Swaps in a minibinder against a Flavobacteriales PD-(D/E)XK endonuclease-like domain-containing protein

The target was a PD-(D/E)XK endonuclease-like domain-containing protein from unclassified Flavobacteriales.

Target sequence: MYQSIIDKHNLISLDEESHTYTLRGSNAIFTSVTQFISNFFEPFDEYEIAKKLTKHPKYQGKNIEDILLDWKQRRDRGTVVHKQIENFIINMKNQYETNTNETLDLKSKQGIQFLKESYYQKPDKKNTHLIFPEVKIISEKLKLAGTIDLLIYNKNKNQISLVDWKTNKEIKTSENAYRHGIKGTPAEKIYDCSFERYSLQLSMYKHLLENYYHISVNGLYIVHLKETEFKVMPCQCQSIHIINMLQYTQLEKK

Starting minibinder: NKELKEIFLDMLLEVMSAKSEEEIEKVLDEYLKEAKKYGDKDEVLKGYSVIYDILVEVLDDDEEEKYKDYKKQFKKHREELNS

Predicted structure:
Amino acid sequence: MYQSIIDKHNLISLDEESHTYTLRGSNAIFTSVTQFISNFFEPFDEYEIAKKLTKHPKYQGKNIEDILLDWKQRRDRGTVVHKQIENFIINMKNQYETNTNETLDLKSKQGIQFLKESYYQKPDKKNTHLIFPEVKIISEKLKLAGTIDLLIYNKNKNQISLVDWKTNKEIKTSENAYRHGIKGTPAEKIYDCSFERYSLQLSMYKHLLENYYHISVNGLYIVHLKETEFKVMPCQCQSIHIINMLQYTQLEKK
Amino acid sequence: NKELKEIFLDMLLEVMSAKSEEEIEKVLDEYLKEAKKYGDKDEVLKGYSVIYDILVEVLDDDEEEKYKDYKKQFKKHREELNS
């Protein structure tokens, strides 16, 4: 069951700079799951905000492009963290010692600690669970593709859990959100906040895995990685919203 | 709402300059009064929420208390607007 995911993953390529997914043997254009979800919410105008920030003493001597670059570099830190956690998982599978000369980001150390506490240091889990980092999935029918940060397969139950690493300073929940998705769309009653967007993303991955790969997904988790701790945040599946979005865009029929 | 957007962007700069929880409270009280002239309850709350997201991104790691103080004042104003 899980082998079909891995076989398909090996046919999918991602150009991270353009966020473009390609499938070997296909000329189809794929929309990323992240972009599909974001299309239901108002865009954030980084340029106008950066322009305003140039008027503040904190940014003395910086132009708009300097501020935008700084924000890109913060996003690049997240990419480094994902890669370092991926390398750790690969090394554990190959039974290599962790002899890398690479200095681990403090947030990567927290992700590795989560993996140790939840799986590698639990005898009942390390022998029954397979862990796959950075798994690409795709639906040719829907023209959607995405990358799952961590896929955990339970051999005994033939079920999958999904984990998404988040390195943000703060994960805003609906408790503090007052924006909603675009009026007139399926998202108009959904709070526009980090937790809701990540929950929708994971719910789409679940939808793809269950309906196009035919594998059951039992758990959806966000793991918030800080420098000194991690927090596991279980997500409720948003299947109804995902279905409504796919129908609204006419990618799936009732 | 162009006027409301400018009010909140001006508020952003003043919150970034604030040096205490009292200064943040004063800034938010002042800008709530001004924002109410140009937007309804939902629009004003949306503006506070957008500015919070920006503050989390622009404040340094040693300024964490500032966006937490902002969040505290935001919850207070939300309760006032909802009553």

Every structure and binding effect described here was computed, not measured.

With L9E+I54M+V58L+K71Y, the binder was predicted to bind far less tightly than the starting design, which remained the running best. Originally, L9 lay against the target's K52, I54 against its F44 and I49, V58 made a backbone hydrogen bond to its K58, and K71 formed a salt bridge with its E170. The variant could not be placed reliably on the target, so no single swap could be blamed.

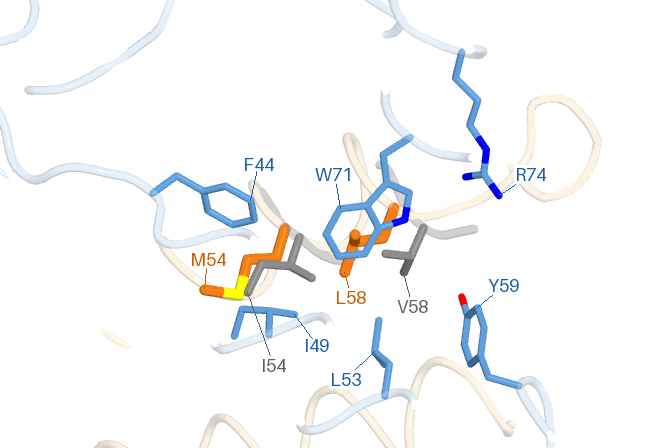
V58L and I54M near the target's F44, I49, L53 and W71, with old side chains gray, new ones orange and target residues blue. The close-ups each come from a single predicted structure, whose polar contacts are dashed; the text counts only contacts that most of the models share.

Binding-wise, the I54V+E57M variant was predicted to be improved, and it became the running best. The smaller V54 kept isoleucine's contacts with the target's F44 and I49. M57 retained glutamate's backbone hydrogen bond to the target's R74 and added packing against its F44 and W71. A flexible, nonpolar side chain plausibly suited these aromatic rings better than a charged one, although neither swap was tested alone.

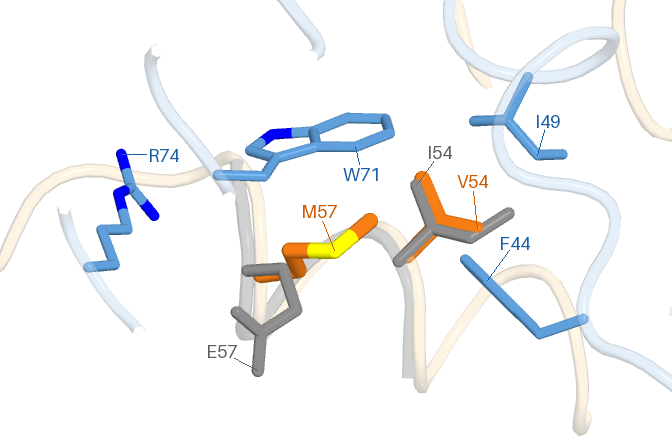
E57M and I54V beside the target's F44, I49, W71 and R74.

For L9A+L12A, the computed change in binding was a large decrease. L9 had rested on the target's K52, which A9 only grazed, and A12 lost leucine's faint contact with the target's L53. The binder's D10 also lost its salt bridge to K52, and its L13 lost packing on K52 and L53. Trimming both leucines probably loosened this stretch of the first helix.

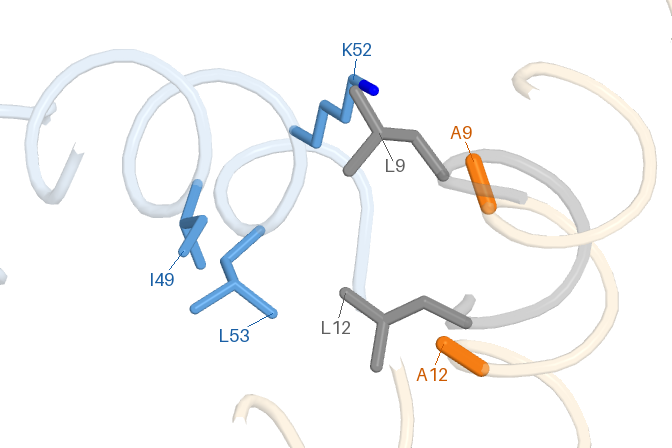
L9A and L12A with the target's I49, K52 and L53.

With K5Y+D60Y, the binder was expected to grip the target worse. Tyrosine at position 5, like lysine before it, merely brushed the target. In the binder's loop, D60 had formed a salt bridge with the target's K58, whereas Y60 only leaned against it. Giving up that charge pair may have been the cost.

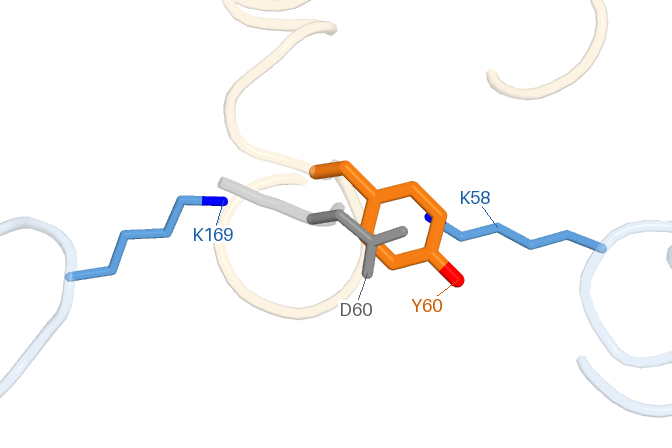
D60Y near the target's K58 and K169.

With R78K, binding was expected to stay about level with the running best, and the swap was not kept. Arginine and lysine both lay against the target's Y178, suggesting that the contact did not need arginine's particular head group.

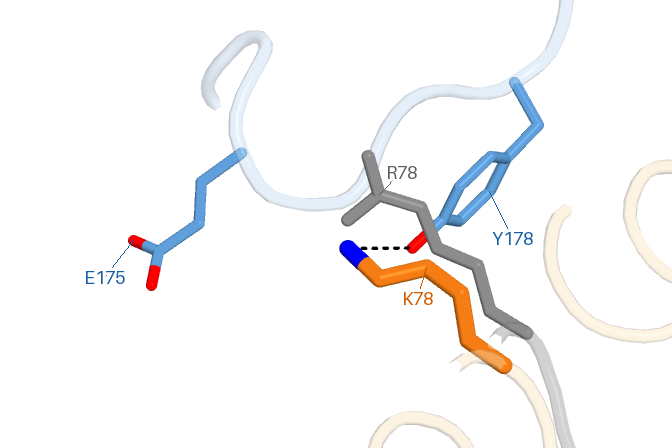
R78K beside the target's E175 and Y178.

With L13Y, the modelled binder appeared to bind less tightly. L13 had nestled among the target's K52, L53 and H56, with a backbone hydrogen bond to H56. Tyrosine touched K55 and H56 instead and lost that bond, and the binder's E6 lost its salt bridge to K52. The larger ring probably could not settle where leucine had.

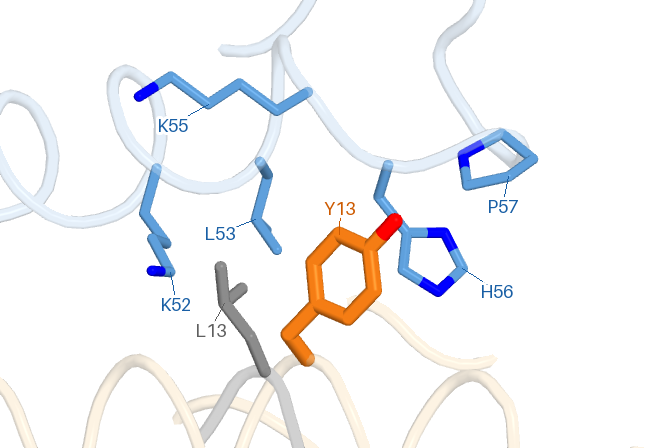
L13Y with the target's K52, L53, K55 and H56.

The D53N variant was impaired in predicted binding. D53, on the binder's third helix, had formed salt bridges with the target's K172 and R179, while asparagine managed only a hydrogen bond to K172. The two side chains are nearly the same size, so this pointed to the negative charge as the useful feature.

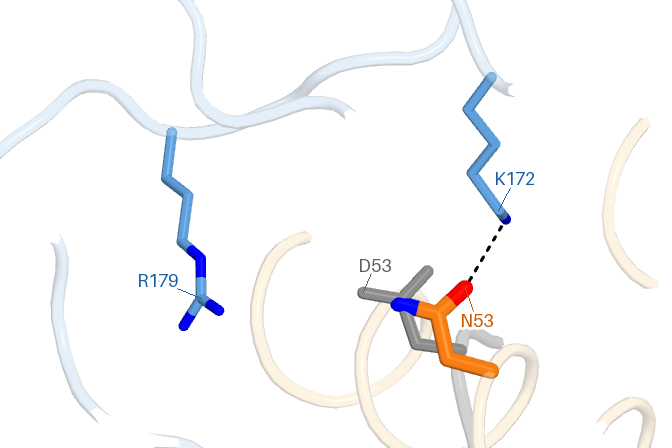
D53N facing the target's K172 and R179.

K46R+E63D brought a decrease in computed binding. R46 kept lysine's salt bridge with the target's E42 but no longer rested on its R179. The shorter D63 lost glutamate's salt bridge to the target's K58. Both swaps preserved charge, so altered shape or reach may have mattered.

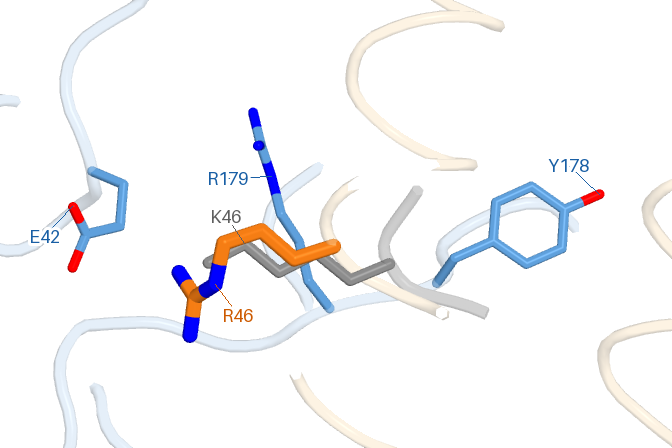
K46R near the target's E42, Y178 and R179.

With S49Q+D53F, the binder was predicted to hold the target worse. S49 had hydrogen-bonded to the target's K172, whereas Q49 reached the backbone of its Y178, R179 and D192. F53 lay against K172 but could not replace aspartate's salt bridges. As with D53N, removing the acid was a likely cost, and the new hydrogen bonds apparently did not repay it.

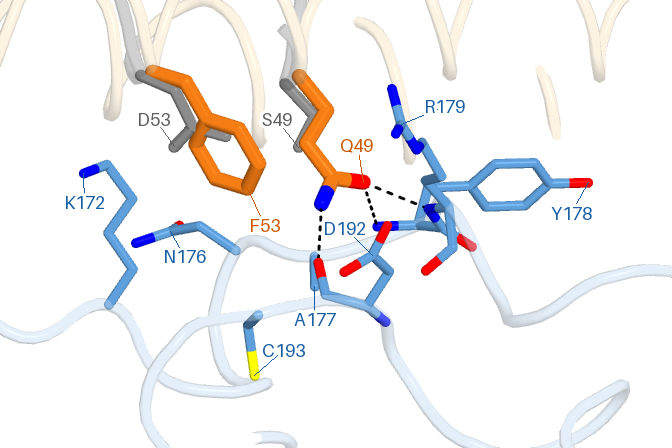
S49Q and D53F among the target's K172, Y178, R179 and D192.

Under L13E+K46L, binding was expected to fall relative to the running best. E13 gained a salt bridge to the target's K52 but gave up leucine's contacts with its L53 and H56. L46 lay against the target's Y178 and R179, without lysine's salt bridge to E42. Either swap could have hurt, though L13Y had already suggested that leucine's fit was hard to replace.

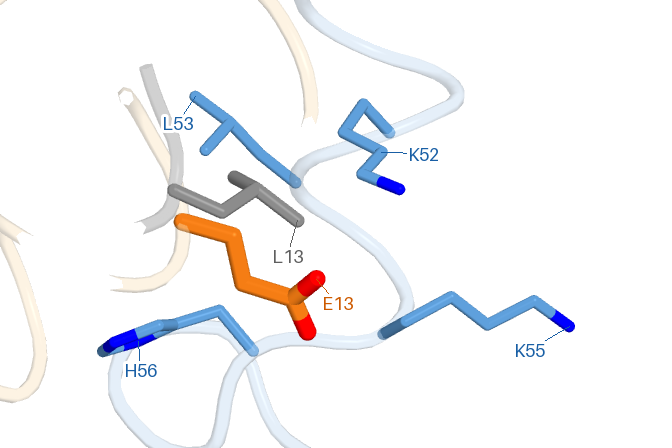
L13E with the target's K52, L53, K55 and H56.

With L9D+L13Q, the binder appeared in the prediction to bind far less tightly. D9 still touched the target's K52 and added a salt bridge to it, but the binder's E6 and D10 lost theirs. Q13 hydrogen-bonded to the backbone of K52 and touched the target's H56, yet lost leucine's contact with its L53. Polar groups seemed poor substitutes for these nonpolar side chains, even beside a lysine.

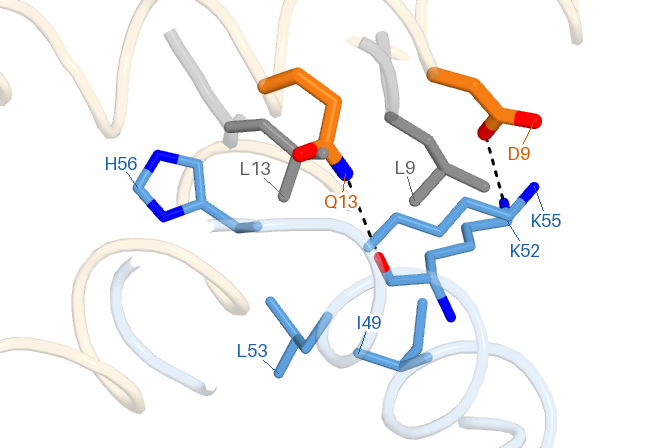
L13Q and L9D near the target's K52, L53 and H56.

In predicted binding, the M16Q variant was impaired. M16 had packed against the target's L53, H56 and Y59. Glutamine kept H56 and hydrogen-bonded to Y59 but lost L53. Since the side chains are similar in length, this site probably preferred nonpolar packing to a hydrogen bond.

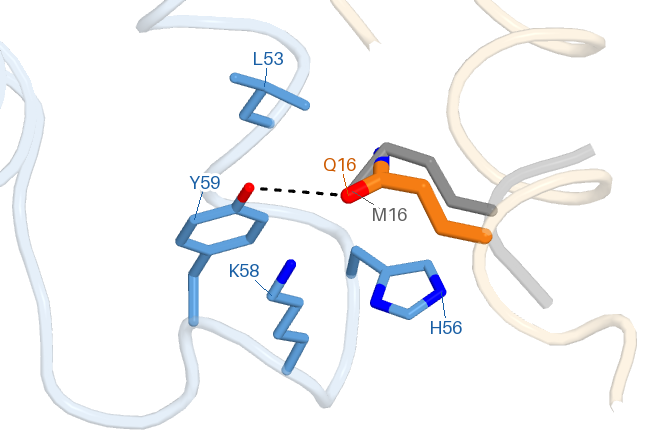
M16Q with the target's L53, H56 and Y59.

For E6Q+L13E+S17H+E63K, the computed effect was a large decrease in binding. The swaps replaced the binder's salt-bridge partners for the target's K52 and K58 (E6 and E63), its well-packed L13, and its S17, which had hydrogen-bonded to the target's H56. No trustworthy bound structure emerged, so the new contacts could not be judged.

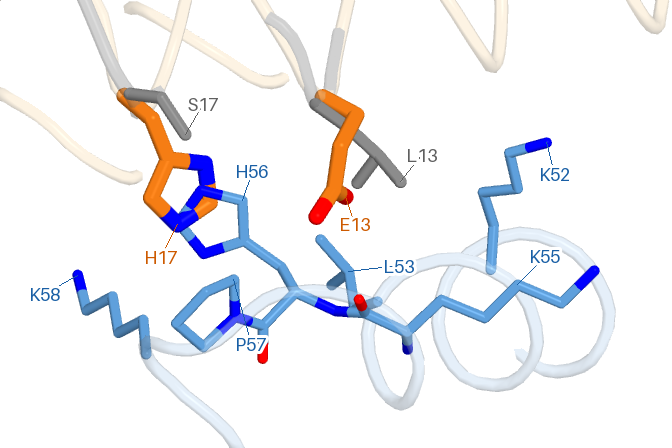
L13E and S17H, laid onto the earlier design's pose, near the target's K52, L53 and H56.

With M16A, the binder was expected to grip the target far worse. Alanine made no lasting contact where methionine had reached the target's L53, H56 and Y59. Together with the milder loss from M16Q, this suggested that position 16 needed length as well as nonpolar character.

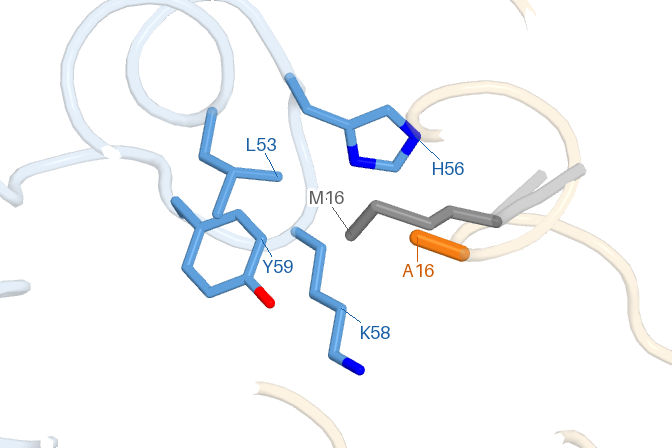
M16A with the target's L53, H56 and Y59.

With R78L, binding was expected to rise, and this variant became the running best. Leucine lay against the target's Y178, as arginine and lysine had, perhaps offering the ring a better nonpolar partner. Elsewhere, the binder's E64 gained a salt bridge to the target's K169 and its Y67 a hydrogen bond to E170, while backbone bonds to K169 were lost. The contacts alone did not settle the cause.

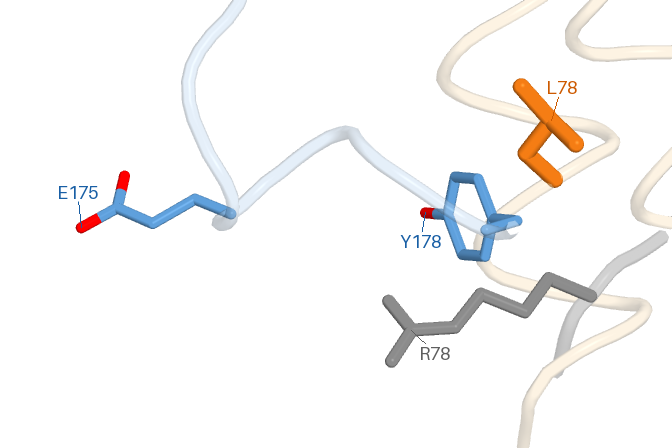
R78L beside the target's E175 and Y178.

With E22K+S49D+V58L+D61E, the modelled binder appeared to bind more tightly, and these swaps were kept. Position 22 had no stable target contact before or after. D49 turned serine's hydrogen bonds with the target's K172 and R179 into salt bridges and also engaged its Y178. L58 kept valine's packing on the target's W71 and reached its L53. E61 exchanged a salt bridge with the target's R77 for one with its K107, and added a backbone hydrogen bond to its K169. Better charge matching and fuller packing could both have helped, but no swap was isolated. V58L had also been in the first variant, a reminder that a group's outcome says little about each member.

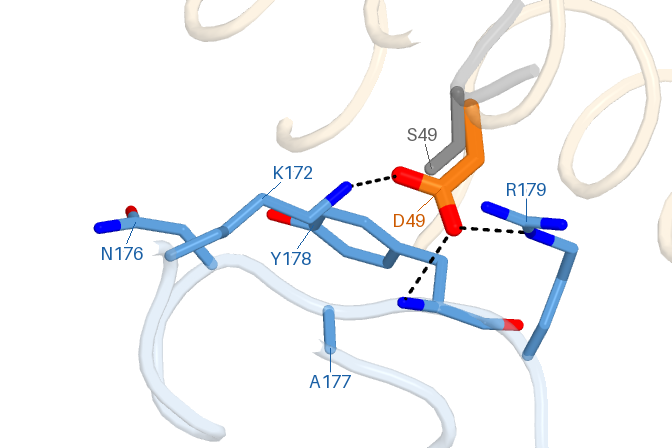
S49D among the target's K172, Y178 and R179.

The overall best design carried E22K+S49D+I54V+E57M+V58L+D61E+R78L. It was predicted to bind far better than the start, with a confidently modelled interface.

Final sequence: NKELKEIFLDMLLEVMSAKSEKEIEKVLDEYLKEAKKYGDKDEVLKGYDVIYDVLVMLLDEDEEEKYKDYKKQFKKHLEELNS

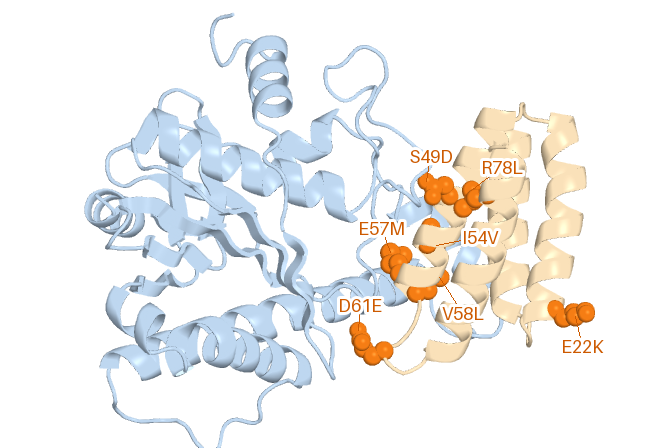
The whole final complex, with the target pale blue, the binder pale orange and side chains that differ from the start as orange spheres.

Overall, the predictions favored nonpolar side chains against the target's K52, L53, H56 and Y59: leucine at binder position 13 and methionine at 16, both tested singly, and probably leucine at 9. They favored an acid at binder position 53, and possibly 49, facing the target's K172 and R179, and leucine at 78 against its Y178. With evidence only from combined swaps, they also favored nonpolar residues at binder positions 54, 57 and 58 against the target's F44, I49, L53 and W71, and acids at 60 and 61 near its basic residues. They argued against shrinking the first helix's nonpolar side chains or making them polar, placing tyrosine at 13, and removing the charge at 53, even when the replacement offered a new hydrogen bond or salt bridge.